# Fitting a nanobody to a bacterial NIPSNAP family protein

The surface this nanobody covers on its target, a bacterial NIPSNAP family protein, has two parts. One is a helical stretch rich in charged side chains. Beside it, strands offer backbone hydrogen-bonding groups and a tyrosine ring.

Target sequence: MVSAQVVEIRSYNLKPGTRDRFHQLFQTEALPLLRRWKVEVVGYGPSLHDRDSYYLMRAFPSLQERERIEDAFYASDEWRQGPREAILACIESYTTVVVRSDEATLRASSPSDLATLTELNQDYLRSVALTARCSTAPRS

Starting nanobody: QLQLVESGGGLVQAGGSMRLSCAASGTSYYNYVGWHRQAPGKQRELVAKIFINSTTYDDSVKGRFTISRDNTKNTVYLQMNSLKVEDTAVYYCAAARDPNSPFKYWGQGTQVTVSS

Computed backbone of the complex, before any changes:
Amino acid sequence: MVSAQVVEIRSYNLKPGTRDRFHQLFQTEALPLLRRWKVEVVGYGPSLHDRDSYYLMRAFPSLQERERIEDAFYASDEWRQGPREAILACIESYTTVVVRSDEATLRASSPSDLATLTELNQDYLRSVALTARCSTAPRS
Amino acid sequence: QLQLVESGGGLVQAGGSMRLSCAASGTSYYNYVGWHRQAPGKQRELVAKIFINSTTYDDSVKGRFTISRDNTKNTVYLQMNSLKVEDTAVYYCAAARDPNSPFKYWGQGTQVTVSS
């Protein structure tokens, strides 16, 4: 079976008043551990729509690799004796979905496609400006 | 590699109380624990669950059963009060990663018998 990259999208519901602490713990303790374990964190942060929601997006080579990597990481002494207790104390609950990476990133154009569209728009705008300049009669 | 061992079952008179324990050993990221029961001739049913700090109960046991967790002992409890004959069943604890995942690890079960 050809492995496809997947993205885990997690939404945390945090206890009232704990989001700033959760954010600080995640940035200073959890994120460095995740990176040492070669877990690709695609995005994270507070939700814009309320005061208690926080998102985390992580990429994995496959569903099977996600399970293997997360089982190892969360069972590790570094996690369990590190930030685990403090982080869990902030969490009321969470929901997780896992999608193919093209579905998670399909709302972002590739850099080359965006660059091409930008160049075409700039060429069009330059062409329109040149035509207007040439169409303007000189005063003399 | 997570092992779950239930204890605390036995015989109790109706109206009585009993506490079941689910001790976890080994290592795993399994924050979702449910107590299930299976009476003779019936399907196994989830009666109480705890996810991190959130608890939920089947209507048949609300107000009588309380699920709790002691993280220092890696143990989940089911406190059963005001027991009824219909609570007679084998009680199992089971663990999963989260509510969207299937329960992967199961204990051996402990018999609870409520006599009138």
């Amino acid at each position: 079976m050809v492995s496809a990259q997947v993205v885990e999208i997690r939404s945390y519901n945090l206890k009232p008043g704990t989001r700033d602490r959760f954010h600080q713990l995640f940035q200073t303790e959890a994120l460095p551990l995740l990176r040492r374990w070669k877990v690709e964190v695609v995005g994270y942060g507070p939700s814009l729509h309320d005061r208690d929601s926080y998102y985390l997006m992580r990429a994995f080579p496959s569903l099977q690799e996600r399970e293997r990597i997360e089982d190892a990481f969360y069972a590790s002494d570094e996690w369990r004796q590190g930030p685990r207790e403090a982080i869990l104390a902030c969490i009321e609950s969470y929901t997780t979905v896992v999608v193919r990476s093209d579905e998670a990133t399909l709302r972002a154009s590739s850099p080359s496609d965006l660059a091409t569209l930008t160049e075409l728009n700039q060429d069009y705008l330059r062409s329109v400006a040149l035509t207007a300049r040439c169409s303007t009669a000189p005063r003399s | 590699q997570l092992q779950l061992v239930e204890s605390g079952g036995g015989l109790v008179q109706a109206g009585g109380s009993m506490r079941l324990s689910c001790a976890a050993s080994g290592t795993s990221y399994y924050n979702y624990v449910g107590w299930h029961r299976q009476a003779p001739g019936k399907q196994r049913e989830l009666v109480a669950k705890i996810f991190i700090n959130s608890t939920t109960y089947d209507d048949s046991v609300k107000g009588r059963f309380t699920i709790s967790r002691d993280n220092t002992k890696n143990t989940v409890y089911l406190q059963m009060n005001s027991l009824k004959v219909e609570d007679t069943a084998v009680y199992y604890c089971a663990a999963a990663r989260d509510p969207n995942s299937p329960f992967k690890y199961w204990g051996q079960g402990t018999q609870v018998t409520v006599s009138s």

All structures and effects of substitutions described here are computed, not measured. Residues are numbered sequentially along each chain, not by an antibody scheme. Each design alters the incumbent, the best nanobody so far, in its binding loops, CDR1 to CDR3.

## Design 1

Asparagine 31 goes to serine, phenylalanine 51 to isoleucine, asparagine 53 to tryptophan and serine 54 to tyrosine. In CDR2, Phe51 rests on target Ser93 and Tyr94, while Asn53 meets target Lys15 and hydrogen-bonds to the Ile91 backbone. The other two only graze the target.

Under these substitutions, predicted affinity goes down sharply. No reliable binding arrangement emerges, and no single change can be blamed.

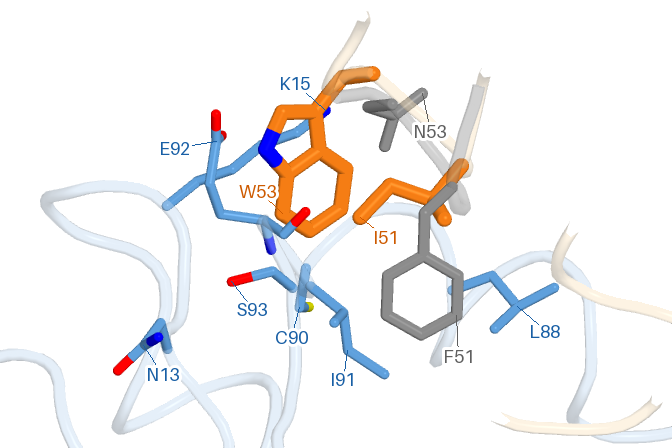
Asparagine 53 to tryptophan and phenylalanine 51 to isoleucine, overlaid on the incumbent's pose, with old side chains gray, new ones orange and target residues, including Lys15 and Ser93, blue. Here and below, any dashes link polar atoms that lie close in one sampled model; a bond that most other predictions lack is treated as absent in the text.

## Design 2

Tyrosine 32 goes to proline, isoleucine 52 to valine, threonine 56 to asparagine and phenylalanine 103 to tyrosine. Only Ile52, in CDR2, has steady contacts, against target Ile91 and Tyr94.

Compared with the incumbent, this set is predicted to reduce affinity greatly. The nanobody cannot be placed with confidence. Proline may distort CDR1, but its effect is not isolated.

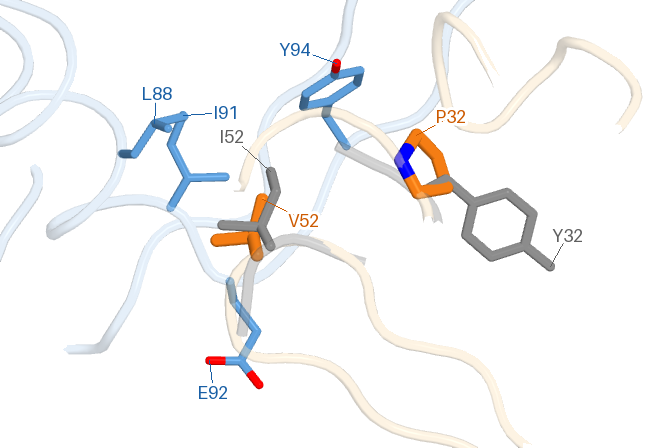
Isoleucine 52 to valine and tyrosine 32 to proline, overlaid on the incumbent's pose, with target Ile91 and Tyr94.

## Design 3

Serine 28 and tyrosine 30 go to phenylalanine, phenylalanine 51 to tyrosine and arginine 97 to lysine. The first two brush the target's helical stretch, and Phe51 lies on its strand. Arg97, in CDR3, contacts target Glu67 and forms salt bridges with Glu70 and Asp71.

The predicted direction for binding is steeply downward. No dependable pose results. Lysine keeps the charge but may span two carboxylates less well than arginine, one of several possible causes.

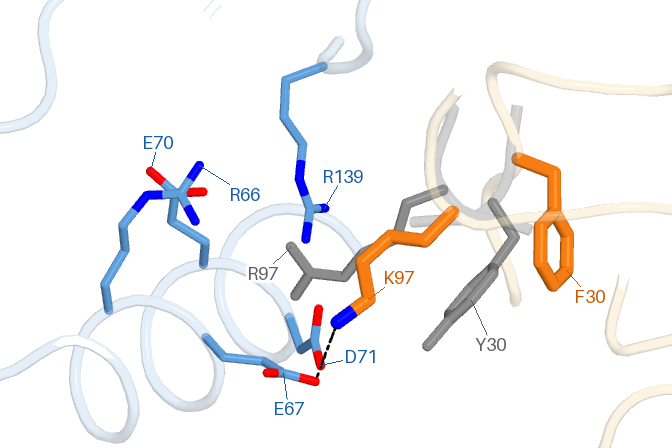
Arginine 97 to lysine and tyrosine 30 to phenylalanine, with target Glu67, Glu70 and Asp71.

## Design 4

Isoleucine 52, which nestles against target Ile91 and Tyr94, goes to tryptophan.

With this tried, modelled binding drops heavily. The complex becomes uncertain, plausibly because the large indole ring does not fit this hydrophobic patch.

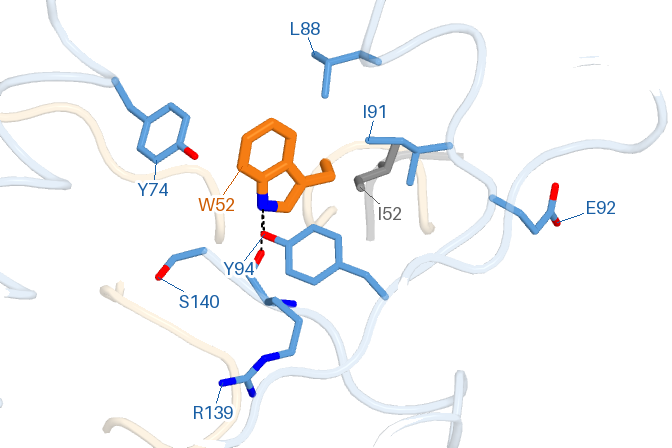
Isoleucine 52 to tryptophan, with target Leu88, Ile91 and Tyr94.

## Design 5

Asparagine 53 goes to valine, replacing the amide that touches target Lys15 and bonds to the Ile91 backbone.

For this variant, binding is expected to deteriorate severely. No convincing pose remains. Valine's side chain cannot hydrogen-bond, which suggests that the polar contact matters.

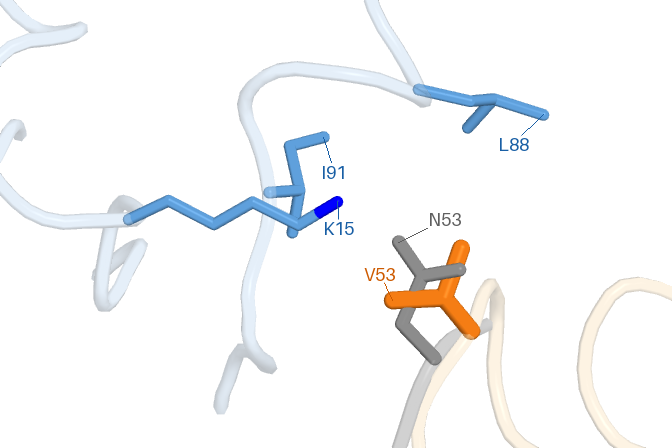
Asparagine 53 to valine, with target Lys15, Leu88 and Ile91.

## Design 6

Isoleucine 52 goes to valine alone, removing one carbon beside target Ile91 and Tyr94.

If this substitution is introduced, binding is predicted to improve, and the design becomes the incumbent. Val52 keeps both contacts. Binder Asn53 and Ser54 gain backbone-to-backbone hydrogen bonds with target Glu92, and binder Asn31 bonds to target Tyr94. The smaller residue probably lets CDR2 settle against the strand. Design 2's loss therefore seems to involve its other substitutions.

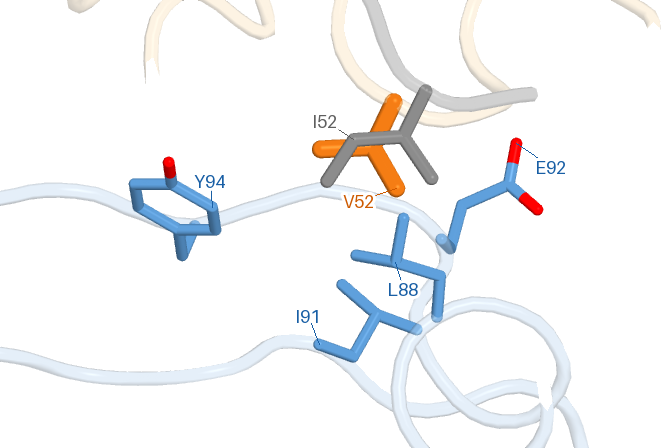
Isoleucine 52 to valine, with target Ile91, Glu92 and Tyr94.

## Design 7

Tyrosine 29 goes to histidine. This CDR1 tyrosine hydrogen-bonds to target Arg10 and Glu70 and leans on Glu70 and Tyr74.

Under this substitution, computed affinity goes up greatly, and histidine is carried forward. His29 lies against target Glu70, Asp71 and Tyr74 and hydrogen-bonds to Asp71, although binder Ser54 and Arg97 lose some contacts. Bringing a ring against Asp71 may account for the gain.

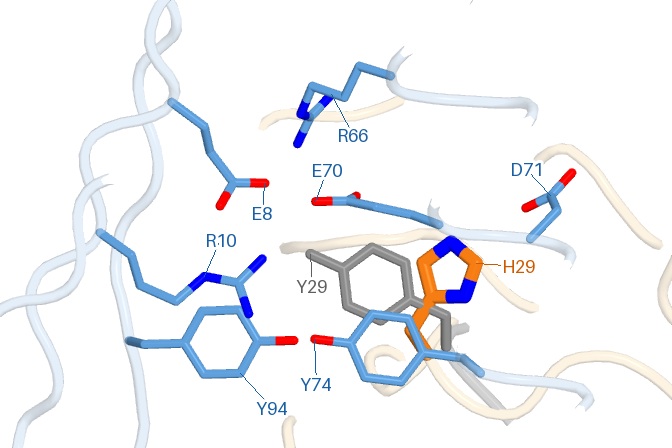
Tyrosine 29 to histidine, with target Arg10, Glu70, Asp71 and Tyr74.

## Design 8

Serine 28 goes to alanine, histidine 29 to tyrosine, asparagine 100 to glutamine and phenylalanine 103 to tryptophan. Next to the helix-bound His29, binder Ser28 now hydrogen-bonds to target Tyr74, Trp79 and Arg84. The two CDR3 residues have no stable contact.

Compared with the incumbent, the combination is predicted to enhance affinity, and all four substitutions are kept. Ala28 gives up serine's bonds, Tyr29 covers the same three residues as histidine, and Trp103 finds no lasting partner. Gln100 bonds to the backbone of target Thr96, and binder Ser54 regains target Glu92. Better strand contacts may outweigh the losses, but no substitution can be credited alone.

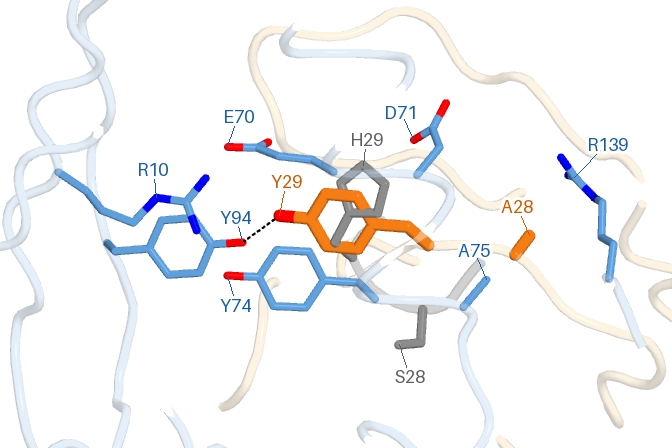
Histidine 29 to tyrosine and serine 28 to alanine, with target Asp71, Tyr74 and Ala75.

## Design 9

Tyrosine 29 and serine 54 go to glutamate, valine 52 to leucine and tyrosine 105 to phenylalanine. Tyr29 sits on the acidic helix, Ser54 on target Glu92 and Val52 on the hydrophobic patch. Tyr105 lacks steady contacts.

With these tried, modelled binding drops steeply. The nanobody shifts: Glu29 pairs with target Arg84, Leu52 also reaches target Ser93, and Glu54 hardly meets the strand. Repulsion between acidic side chains may contribute.

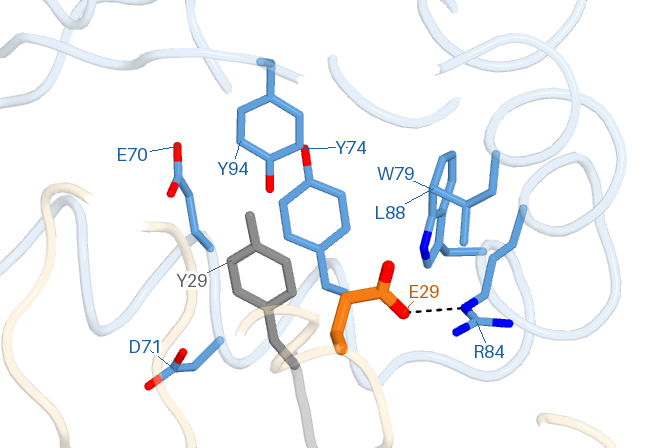
Tyrosine 29 to glutamate, with target Glu70, Asp71 and Arg84.

## Design 10

Threonine 27 and asparagine 31 go to glutamine, tyrosine 29 to alanine and phenylalanine 51 to proline. Thr27 touches target Arg80, Asn31 bonds to target Tyr94, and the two rings cover helix and strand respectively.

For this variant, predicted binding deteriorates badly. Its placement is unresolved. Losing both rings is a plausible, unproven cause.

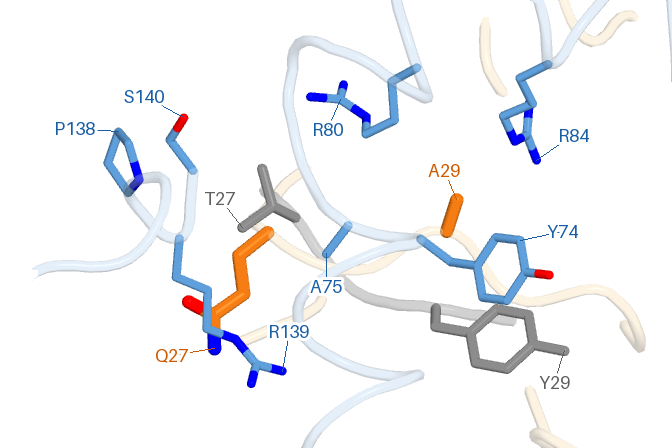
Tyrosine 29 to alanine and threonine 27 to glutamine, overlaid on the incumbent's pose, with target Tyr74 and Arg80.

## Design 11

Glycine 26, which skims target Arg80 from CDR1, goes to glutamine.

If this substitution is made, binding is expected to weaken greatly. Gln26 holds no steady contact, binder Tyr29 loses target Glu70, and binder Gln100 loses target Thr96. The loop may need a backbone shape that glycine adopts more easily.

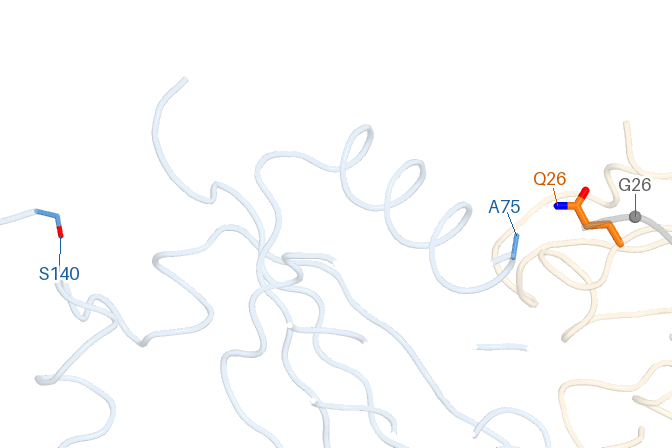
Glycine 26 to glutamine, with target Ala75 and Ser140.

## Design 12

Asparagine 31 and threonine 56 go to aspartate, phenylalanine 51 to alanine and glutamine 100 to asparagine. Asn31 and Phe51 engage target Tyr94, Gln100 bonds to target Thr96, and Thr56 has no regular partner.

The computed direction for binding is sharply downward. In a shifted pose, Asp31 and Ala51 scarcely reach the target, Asp56 stays unengaged, and Asn100 keeps the backbone bond. A looser hold on target Tyr94 may be responsible.

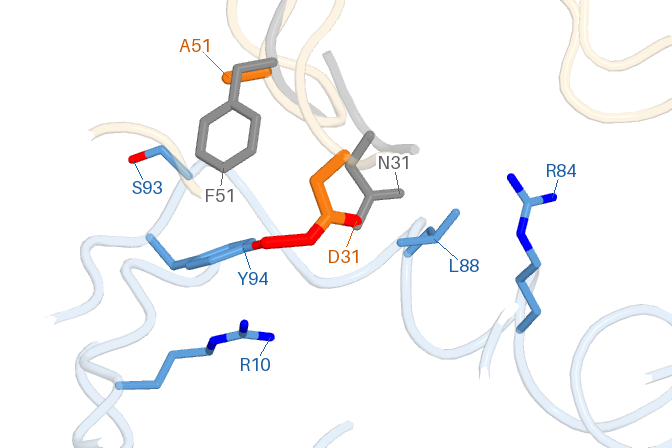
Asparagine 31 to aspartate and phenylalanine 51 to alanine, with target Ser93 and Tyr94.

## Design 13

Tyrosine 30 goes to asparagine, phenylalanine 51 to valine, valine 52 to leucine and asparagine 53 to histidine. Tyr30 grazes target Arg84, while the other three grip target Ile91 through Tyr94.

Under these substitutions, predicted affinity falls a long way. No trustworthy complex forms, perhaps because three adjacent strand-binding residues change together.

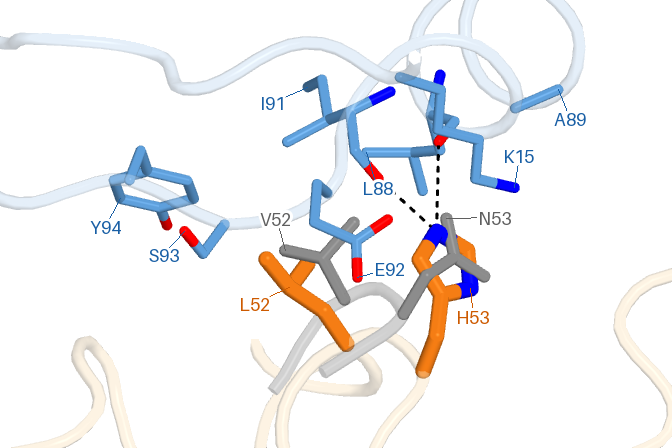
Asparagine 53 to histidine and valine 52 to leucine, with target Lys15, Ile91 and Tyr94.

## Design 14

Threonine 27, resting against target Arg80, goes to aspartate.

This is predicted to roughly preserve affinity, and the incumbent stays. Asp27 only brushes target Ala75 and Arg80, so a nearby opposite charge does not guarantee a salt bridge. Threonine's contact appears dispensable.

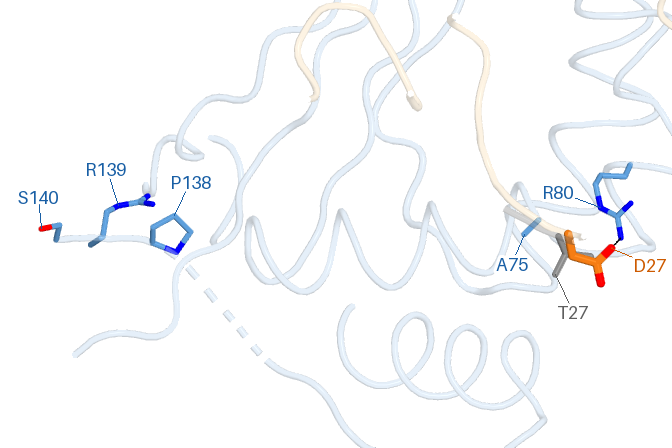
Threonine 27 to aspartate, with target Ala75 and Arg80.

## Design 15

Phenylalanine 51, lying across target Ser93 and Tyr94, goes to leucine.

With leucine tried, modelled binding drops substantially. Leu51 keeps only target Tyr94, and binder Gln100 loses its bond to target Thr96. A broad, flat ring probably covers this strand better than a branched chain.

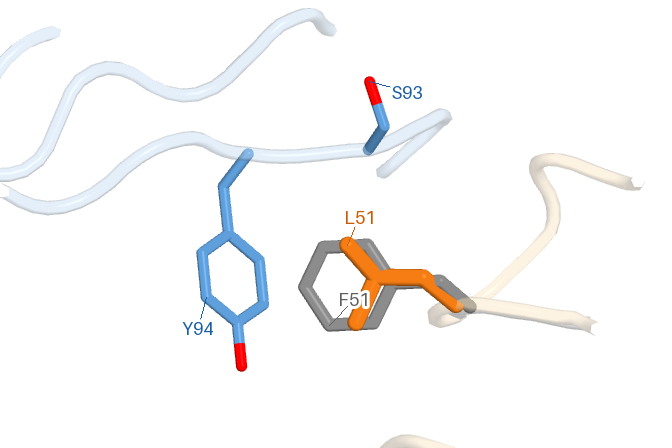
Phenylalanine 51 to leucine, with target Ser93 and Tyr94.

## Design 16

Tyrosine 105, a CDR3 residue without persistent target contact, goes to lysine.

For this variant, binding is predicted to deteriorate greatly. Lys105 is equally unengaged, and binder Tyr29 loses target Glu70. These contacts do not explain so large an effect.

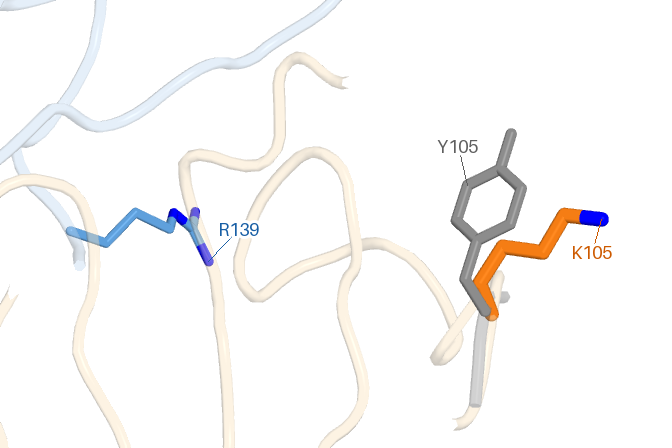
Tyrosine 105 to lysine, with target Arg139.

## What the target wants

Design 8 is the best overall, with a confidently modelled interface and far better predicted binding than the start. It carries serine 28 to alanine, isoleucine 52 to valine, asparagine 100 to glutamine and phenylalanine 103 to tryptophan.

Final nanobody: QLQLVESGGGLVQAGGSMRLSCAASGTAYYNYVGWHRQAPGKQRELVAKIFVNSTTYDDSVKGRFTISRDNTKNTVYLQMNSLKVEDTAVYYCAAARDPQSPWKYWGQGTQVTVSS

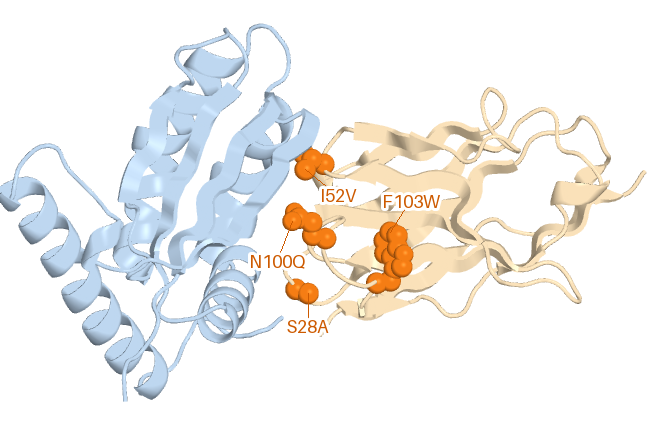
The final complex, with the target pale blue, the binder pale orange and side chains that differ from the start as orange spheres.

Along the target's strand, the predictions favor a binder with phenylalanine at 51, compact valine at 52 and hydrogen-bonding asparagine at 53. Binder Asn31, Ser54 and Gln100 add polar bonds, though none is tested alone. Against the acidic helix, they favor a ring at binder position 29, histidine or tyrosine depending on the other residues, with binder Arg97 supplying salt bridges.

The predictions argue against tryptophan at 52, valine at 53, leucine at 51 and, more tentatively, acidic residues facing the target's carboxylates. They also favor keeping binder Gly26 and Tyr105, despite how little either touches the target.